# Antibody mutations against a STAS-like domain

The target is the STAS-like domain-containing protein from Bacteroides caecigallinarum.

Target sequence (residues unprefixed): YKPMKTIKISDYVSLNQAATVDEGQKIYDLIIQYLQNKEEVELDFSDITVITTAFLNIAIGCLYENYTSEELNEYIKFSNLLPGKKERIAMVAENAKIFYSEKKNLFENNVDNAIYGGKNL

Starting antibody Fv (heavy chain H:, light chain L:, each numbered sequentially): VH: EVQLQQSGAELVRPGALVKLSCKASGFTITYAYMHWVKQRPEQGLEWIGRIDPGEGDTIYDPKFQGKASITADTSSNTAYLQLSSLTSEDTAVYYCARTPADSLDSAMDYWGQGTSVTVSS VL: DIQMTQSPASLSVSVGETVTITCRASENINDDLAWYQQKQGKSPQLLVYAASGLADGVPSRFSGSGSGTQYSLKINSLQSEDFGNYYCQHVYILSPSTFGGGTKLEIK

Backbone model:
Amino acid sequence: YKPMKTIKISDYVSLNQAATVDEGQKIYDLIIQYLQNKEEVELDFSDITVITTAFLNIAIGCLYENYTSEELNEYIKFSNLLPGKKERIAMVAENAKIFYSEKKNLFENNVDNAIYGGKNL
Amino acid sequence: EVQLQQSGAELVRPGALVKLSCKASGFTITYAYMHWVKQRPEQGLEWIGRIDPGEGDTIYDPKFQGKASITADTSSNTAYLQLSSLTSEDTAVYYCARTPADSLDSAMDYWGQGTSVTVSS
Amino acid sequence: DIQMTQSPASLSVSVGETVTITCRASENINDDLAWYQQKQGKSPQLLVYAASGLADGVPSRFSGSGSGTQYSLKINSLQSEDFGNYYCQHVYILSPSTFGGGTKLEIK
Repeated sequence: YKPMKTIKISDYVSLNQAATVDEGQKIYDLIIQYLQNKEEVELDFSDITVITTAFLNIAIGCLYENYTSEELNEYIKFSNLLPGKKERIAMVAENAKIFYSEKKNLFENNVDNAIYGGKNL
Repeated sequence: EVQLQQSGAELVRPGALVKLSCKASGFTITYAYMHWVKQRPEQGLEWIGRIDPGEGDTIYDPKFQGKASITADTSSNTAYLQLSSLTSEDTAVYYCARTPADSLDSAMDYWGQGTSVTVSS
Repeated sequence: DIQMTQSPASLSVSVGETVTITCRASENINDDLAWYQQKQGKSPQLLVYAASGLADGVPSRFSGSGSGTQYSLKINSLQSEDFGNYYCQHVYILSPSTFGGGTKLEIK
């Protein structure tokens, strides 16, 4: 029994490839449980050979709809992650910040949000 | 604990070349980005650039293109800053600092002690 | 590319006062902003990350705020050890970074 929980990404994806929206949704749903309980969670990227933008937009990007960078940095840690893969995650995070900022502005300007709703980035 | 140990003070002549070092302990530099920052006497901080030590990829402030060259040696866990064609404008303290790969933000959380470079005729 | 305009350039204040330092970016920087403290003769130390996150070991009298192009560092109930220089920084690992011009905080 450990004080911090670890999500081994390879347990939730096919062929060690973090590739699909459905796989991303599984990870997102697990992360949310920890964030809602104000608990730290470690995302372990051991054995992962492929990471796609589709996976990351759902698993990580969508978190920025309701959480600040400070909150996400406090509770989400990464392990077995090289800078090259961090760069992809960083780009997804930055694009998500921009997307949800634009989504908020579109709502304030009385614009139809159907295209930008939910977890679509 | 994380430490960045920088090489000793340099007294050099105009037109010369100097190579500064920044040895990391408490972490492996392939899991971080390494930055260099310049501070002239009684002046503010100027960001020079950063390197991804594992890939060798660099980003520089355009002001330092052609002046600065940032490298890293992963086997010695050390980052380097090379300054060429030195002039009196290069007289400054130079800091190294890191951004860790295990988080989502890009802030520079640990800094070296600084290396003084004096360019005199 | 991105310019960071920090104000004021210097402040002379008494212990116990509240201080606000501001930083304006030339374009939206999406909370990719850090604050640093540099005491005389020392390396800079991180105070605030991601615009509002307080770094480990930083006293709660420090706080960061803002969004878009406008950001602030606030020091409540100033202590004598808070003297020194303060810098904001736009920092995003995939692009060049820029520091603000700095704010010198002196005892009155």

All structures and binding effects here are computed, not measured.

## Round 1

Problem: In the starting design, H:Leu104 in CDR-H3 packs against Leu72 and Phe78, and its backbone hydrogen-bonds to Asn73. L:Tyr92 rests on Ala90 and Glu94, H:Tyr31 grazes Leu81, and L:Pro96 has no steady contact. Would we regret ordering H:Tyr31Asp + H:Leu104Ile + L:Tyr92His + L:Pro96Leu?

Solution: Probably; predicted binding gets far worse, and no reliable pose emerges. Reshaping the side chains at 104 and 92 may spoil their packing, but no single mutation can be blamed. The start remains the working design.

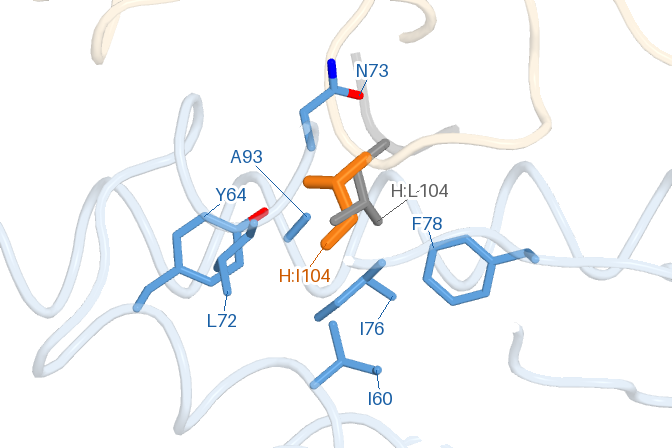
H:Leu104Ile near Leu72, Asn73 and Phe78, with the old side chain gray, the new one orange and target residues blue. These views use one predicted model apiece and draw its polar contacts as dashes; only those that persist from model to model count as bonds in the text.

## Round 2

Problem: L:Tyr92, in CDR-L3, lies against Ala90 and Glu94 on a target helix. Does L:Tyr92Phe bring stronger predicted binding?

Solution: Yes, much stronger, and this becomes the working design. Phenylalanine keeps the same contacts, although H:Tyr33 loses its hydrogen bond to Glu87. The ring apparently supplies the useful packing, while the hydroxyl may have been costly to bury.

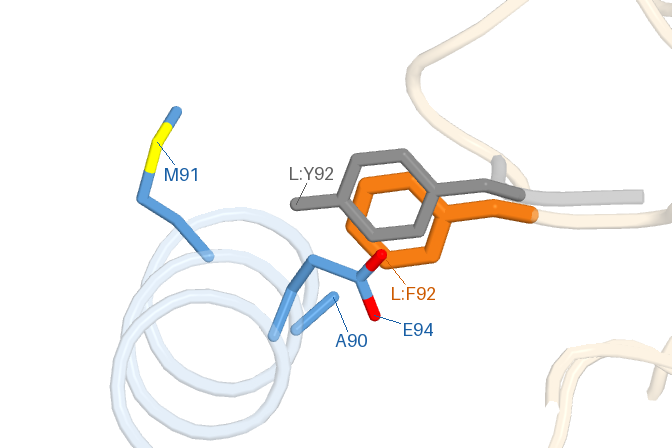
L:Tyr92Phe beside Ala90, Met91 and Glu94.

## Round 3

Problem: H:Tyr33 packs against Lys86 and Glu87. H:Arg50 only brushes Glu87, as H:Ser103 does the Ile76–Phe78 strand and L:Ser52 does Glu70. Is H:Tyr33Thr + H:Arg50His + H:Ser103Leu + L:Ser52His likely to harm binding?

Solution: Yes, severely, according to the prediction, which yields no trustworthy pose. Losing the ring at 33 or crowding the strand at 103 could be responsible, though these effects cannot be separated.

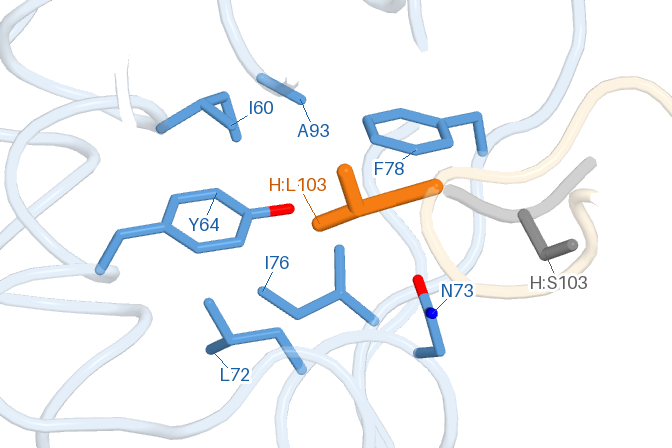
H:Ser103Leu near Asn73, Ile76 and Phe78, with the variant laid onto the earlier design's pose.

## Round 4

Problem: H:Glu55, in CDR-H2, sits against Pro83 in a target loop and hydrogen-bonds to the backbone of Gly84. Is the H:Glu55Tyr variant expected to bind worse?

Solution: Yes, worse. Tyrosine packs against both residues and bonds to the backbone of Pro83 instead. The added packing may not repay the loss of a carboxylate well placed for Gly84.

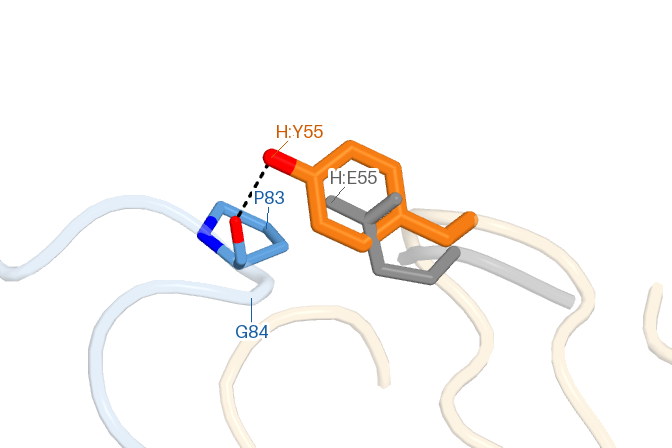
H:Glu55Tyr beside Pro83 and Gly84.

## Round 5

Problem: Next door, H:Gly54 makes only glancing contact with Pro83. Does predicted binding survive H:Gly54Glu intact?

Solution: Yes, it stays about the same. Glutamate reaches Leu82, so there seems to be room for a side chain but little reward for this one. The working design keeps glycine.

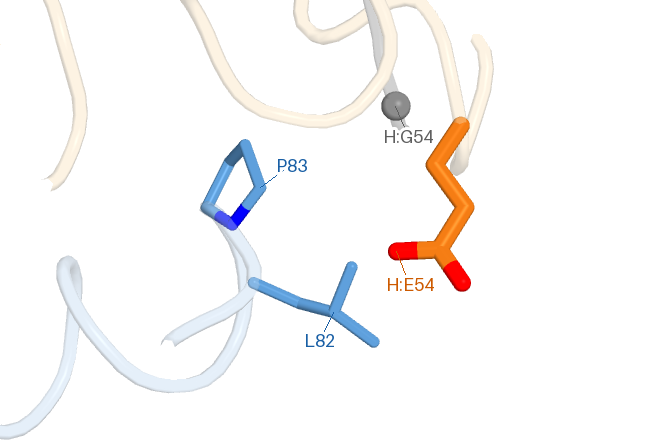
H:Gly54Glu near Leu82 and Pro83.

## Round 6

Problem: L:Phe92 covers Ala90 and Glu94. Would we regret ordering L:Phe92Trp?

Solution: Probably; modelled binding is far worse, with no dependable pose. The larger indole may not fit against the helix. Together with round 2, this suggests a site that is particular about its aromatic ring.

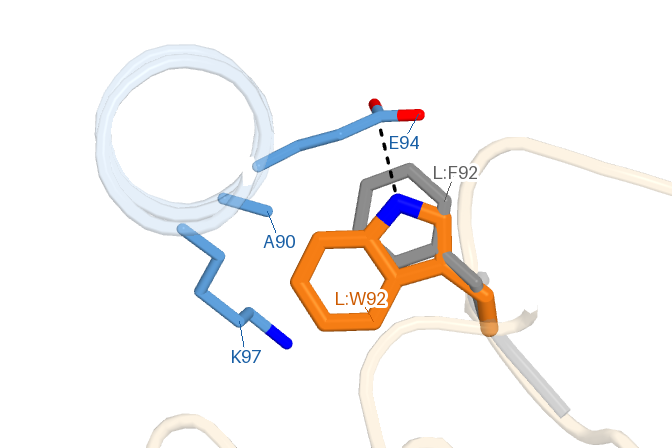
L:Phe92Trp near Ala90, Glu94 and Lys97.

## Round 7

Problem: L:Gly53, in CDR-L2, just grazes Glu70. Does L:Gly53Lys strengthen predicted binding?

Solution: No, it weakens greatly, and the pose becomes uncertain. Lysine could in principle pair with Glu70, but the contacts offer no explanation here. Perhaps the position needs glycine's small size or backbone freedom.

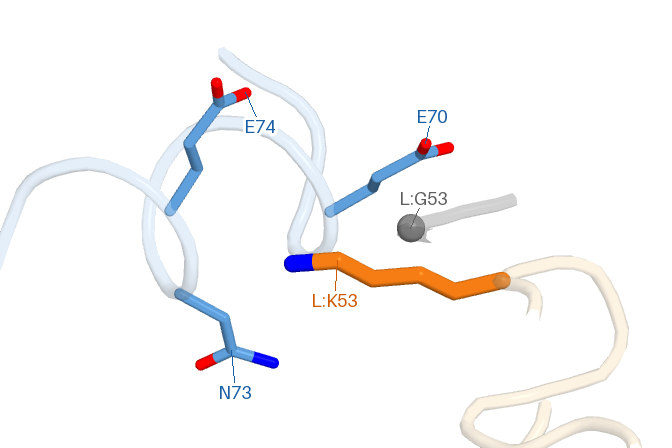
L:Gly53Lys near Glu70, Asn73 and Glu74.

## Round 8

Problem: H:Ala101 packs against Lys86, H:Asp102 forms a backbone-to-backbone hydrogen bond with Phe78, and H:Ser103 skims that strand. In CDR-L1, L:Asn30 touches Ile98 and bonds through its backbone to Lys97. Is H:Ala101Asn + H:Asp102Thr + H:Ser103Ala + L:Asn30Gly likely to harm binding?

Solution: Yes, a large loss is predicted. H:Asn101 still meets Lys86, but H:Thr102 loses the strand bond, H:Ala103 has no steady contact and L:Gly30 scarcely reaches Ile98. H:Asp105 also loses its backbone bond to Asn73. L:Asp31 gains a hydrogen bond to Ser69 and a salt bridge with Lys97, which apparently cannot offset the loosening of CDR-H3 and L:Gly30.

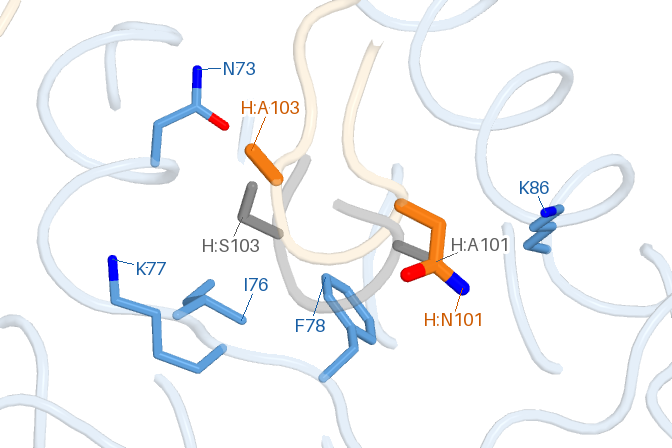
H:Ala101Asn + H:Ser103Ala near Asn73, Lys77, Phe78 and Lys86.

## Round 9

Problem: The backbone of H:Ala32 bonds to Lys86, and H:Ser103 lightly touches the strand. H:Leu104 packs against Leu72 and Phe78, and L:Phe92 against Ala90 and Glu94. Is the H:Ala32Ser + H:Ser103Asp + H:Leu104Ile + L:Phe92Tyr variant expected to bind worse?

Solution: Yes, far worse, and no convincing pose is found. Restoring tyrosine undoes round 2 and probably contributes. H:Leu104Ile appears in a second large loss, though again not alone.

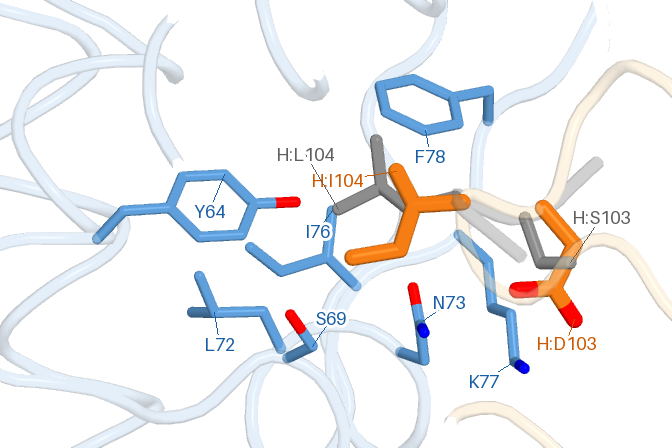
H:Leu104Ile + H:Ser103Asp near Leu72, Lys77 and Phe78, with the variant laid onto the earlier design's pose.

## Round 10

Problem: H:Asp102 pairs its backbone with that of Phe78. H:Tyr31 has only faint contact with Leu81 and Lys86, H:Gly54 with Pro83, and H:Ser103 with the strand. Does predicted binding survive H:Tyr31Asp + H:Gly54Glu + H:Asp102Asn + H:Ser103Thr intact?

Solution: Yes, and it improves, so all four mutations enter the working design. H:Asn102 keeps the strand bond, H:Thr103 packs against Lys77, H:Glu54 meets Pro83, and H:Asp31 has no steady contact. H:Leu104 now also touches Asn73, H:Asp105 trades its backbone bond to Asn73 for a side-chain one, and L:Asn30 packs against Lys97.

A snugger CDR-H3 is a plausible cause, since H:Gly54Glu alone was neutral, but this round cannot apportion the credit.

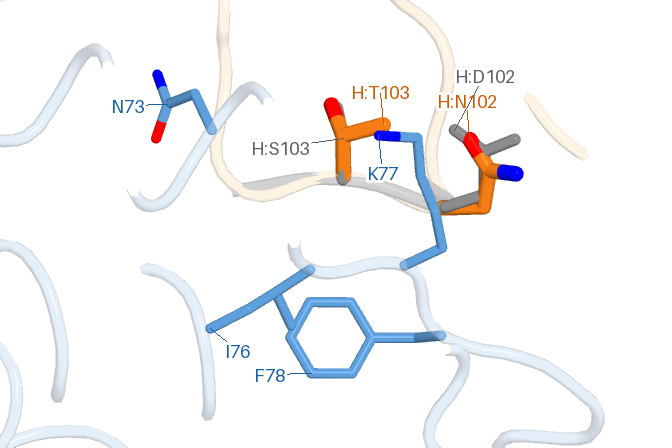
H:Ser103Thr + H:Asp102Asn beside Asn73, Ile76, Lys77 and Phe78.

## Round 11

Problem: H:Glu55 holds the Pro83–Gly84 loop, while L:Asn30 bonds to Glu94 and packs against Lys97 and Ile98. L:Ala50 lies against Ser69 and Glu70, and L:Phe92 against Ala90 and Glu94. Would we regret ordering H:Glu55Ile + L:Asn30Asp + L:Ala50Lys + L:Phe92Tyr?

Solution: Probably; computed binding falls sharply, leaving no reliable pose. Isoleucine's side chain cannot bond to Gly84, aspartate could repel Glu94, lysine may crowd the helix, and the hydroxyl at 92 returns. Any of these could contribute.

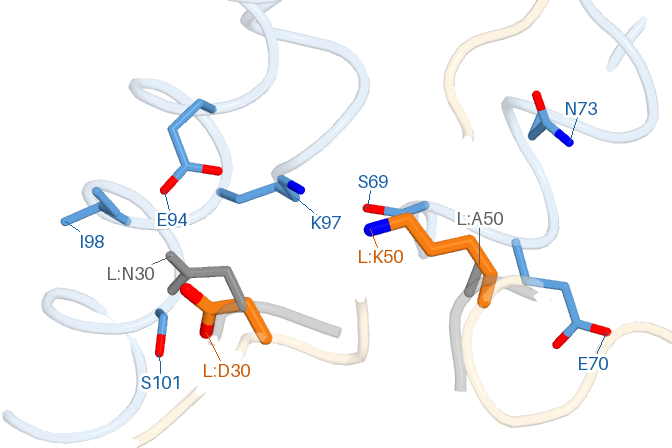
L:Asn30Asp + L:Ala50Lys near Ser69, Glu70, Glu94 and Lys97.

## Round 12

Problem: The framework residue L:Tyr49 leans on Glu70 and Asn73. Does L:Tyr49Trp bring stronger predicted binding?

Solution: No; it roughly matches the working design, which keeps tyrosine. Tryptophan retains both contacts and extends to Glu74. This polar surface seems to accommodate a larger ring without rewarding it.

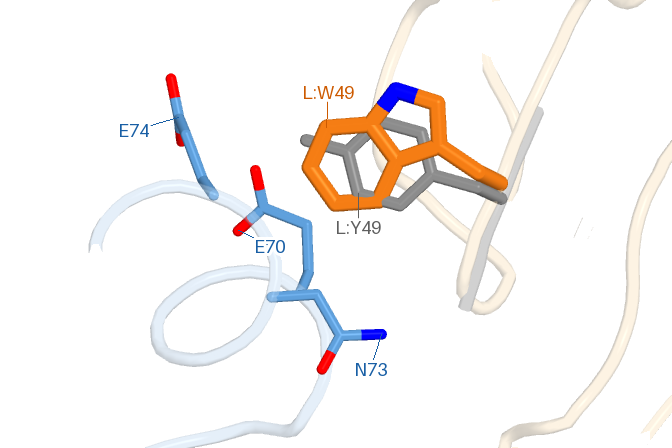
L:Tyr49Trp beside Glu70, Asn73 and Glu74.

## Round 13

Problem: L:Ile29, in CDR-L1, is only marginally in touch with Glu94. Is L:Ile29Trp likely to harm binding?

Solution: Yes, the predicted harm is large. Tryptophan packs against Ile98, H:Thr30 and H:Tyr33 gain hydrogen bonds with Lys86, and H:Arg50 forms a salt bridge with Glu87. However, L:Asn30 loses its bond to Glu94, L:Phe92 leaves Ala90, and H:Glu55 no longer packs against Pro83. Changes across both chains suggest that the bulky ring shifts the antibody into a poorer fit.

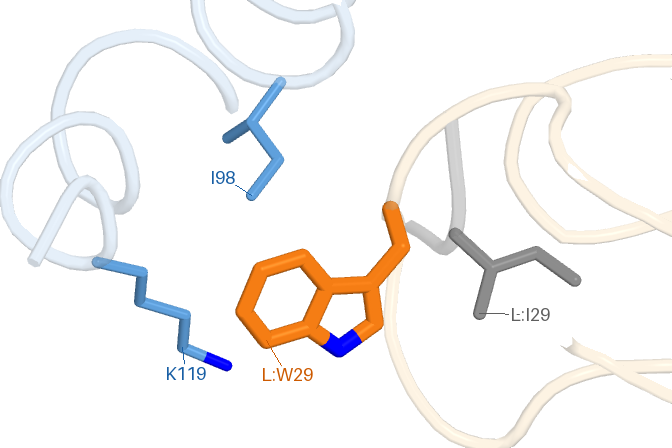
L:Ile29Trp near Ile98 and Lys119, with the old binder laid onto the new pose.

## Round 14

Problem: H:Asn102 meets Phe78 through a hydrogen bond between their backbones. Is the H:Asn102Ile variant expected to bind worse?

Solution: Yes, much worse. Isoleucine keeps the bond and adds packing against Phe78, so the contacts do not explain the loss. A hydrophobic side chain branched close to the backbone may suit this loop's shape poorly.

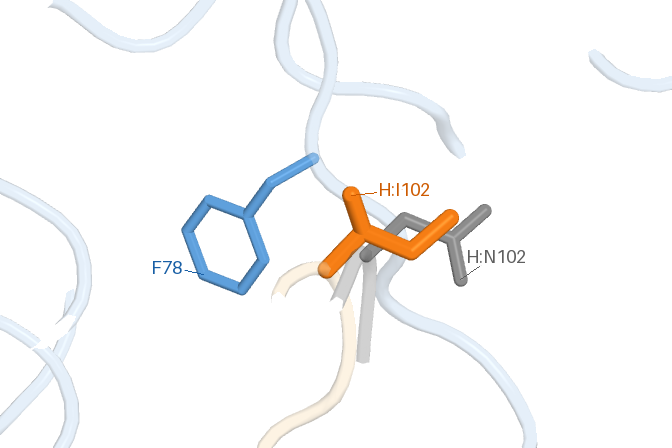
H:Asn102Ile beside Phe78.

## Round 15

Problem: H:Tyr33 packs against Lys86 and, in the working design, bonds to Glu87, which is also close to the like-charged H:Asp52. H:Thr103 rests on Lys77, and L:Phe92 on Ala90 and Glu94. Does predicted binding survive H:Tyr33Asp + H:Asp52Lys + H:Thr103Asp + L:Phe92Arg intact?

Solution: No, it weakens greatly, and no credible pose remains. Lysine at 52 might relieve repulsion, but aspartate at 33 could put a new negative charge beside Glu87. The loss of both aromatic rings may outweigh any new charge pairing.

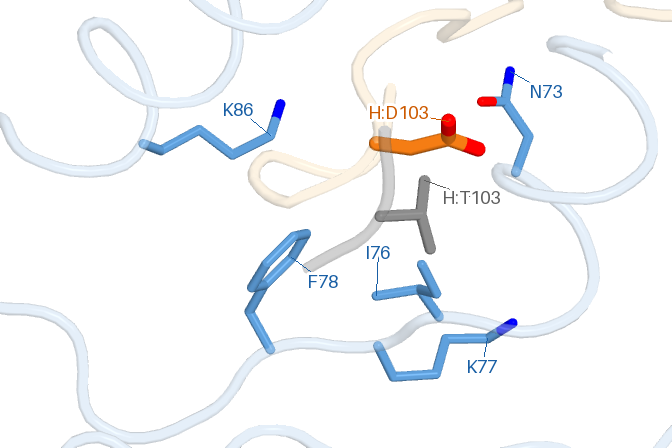
H:Thr103Asp near Lys77, Phe78 and Lys86, with the variant laid onto the earlier design's pose.

## Round 16

Problem: H:Asn102 is backbone-bonded to Phe78, and the starting design had aspartate here. Would we regret ordering H:Asn102Asp?

Solution: Probably; predicted binding gets worse. The strand bond persists, but H:Leu104 loses its packing against Asn73. This single reversal indicates that asparagine contributes to the gain in round 10. A neutral amide may be easier than a carboxylate to shield from water while keeping the loop seated.

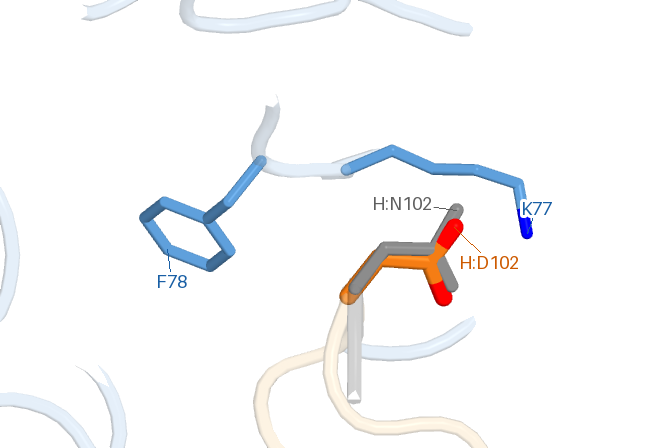
H:Asn102Asp beside Lys77 and Phe78.

## Round 17

Problem: L:Leu94, in CDR-L3, nestles against Glu87, Ala90 and Met91. Does L:Leu94Arg strengthen predicted binding?

Solution: No, it becomes far weaker. Arginine still touches Ala90 and Met91 but loses contact with Glu87 instead of forming a salt bridge. H:Thr30 gains a backbone bond to Lys86, while H:Leu104 loses Asn73 and L:Asn30 loses its bond to Glu94. This largely nonpolar patch probably suits a compact hydrophobic side chain better.

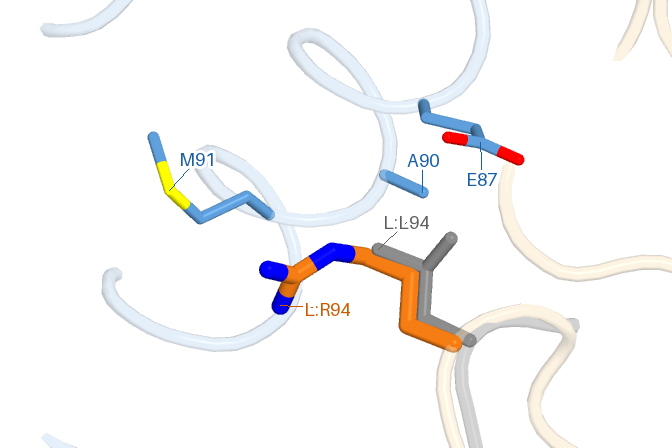
L:Leu94Arg beside Glu87, Ala90 and Met91.

## The resulting design

The best design overall comes from round 10 and carries H:Tyr31Asp + H:Gly54Glu + H:Asp102Asn + H:Ser103Thr + L:Tyr92Phe. It is predicted to bind far better than the start, with a confidently modelled interface.

Final sequence: VH: EVQLQQSGAELVRPGALVKLSCKASGFTITDAYMHWVKQRPEQGLEWIGRIDPEEGDTIYDPKFQGKASITADTSSNTAYLQLSSLTSEDTAVYYCARTPANTLDSAMDYWGQGTSVTVSS VL: DIQMTQSPASLSVSVGETVTITCRASENINDDLAWYQQKQGKSPQLLVYAASGLADGVPSRFSGSGSGTQYSLKINSLQSEDFGNYYCQHVFILSPSTFGGGTKLEIK

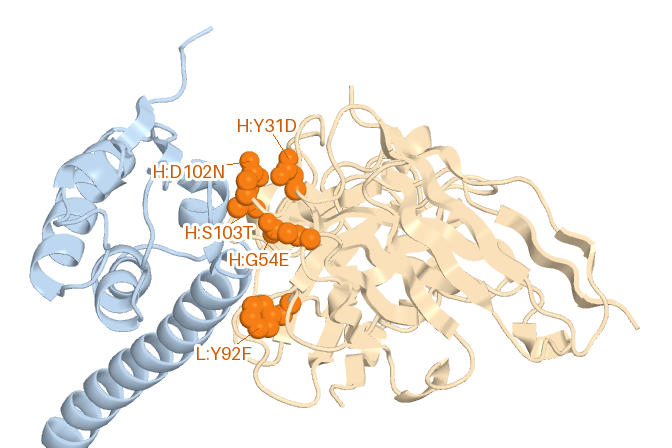
The whole final complex, with the target pale blue, the binder pale orange and side chains that differ from the start as orange spheres.

## What this target wants

On the helix running from Lys86 to Ile98, the predictions favor closely fitting hydrophobic side chains: L:Phe92 over Ala90 and Glu94, and L:Leu94 against Ala90 and Met91. Polar partners flank them, with H:Tyr33 bonding to Glu87, L:Asn30 bonding to Glu94, and L:Asp32 forming a salt bridge with Lys97.

At the Ile76–Phe78 strand, they favor backbone pairing through a small, neutral, polar H:Asn102. H:Thr103 packs against Lys77, H:Leu104 against Leu72 and Phe78, and H:Asp105 bonds to Asn73, although none of these is tested alone. The Pro83–Gly84 loop prefers H:Glu55 to tyrosine, while H:Gly54Glu and L:Tyr49Trp are merely tolerated.

The predictions argue against tyrosine or tryptophan at L:92, isoleucine or aspartate at H:102, and tryptophan at L:29. They also discourage adding positive charge just because a glutamate is near, as with L:Gly53Lys and L:Leu94Arg. Small refinements that preserve the existing fit fare better here than added bulk.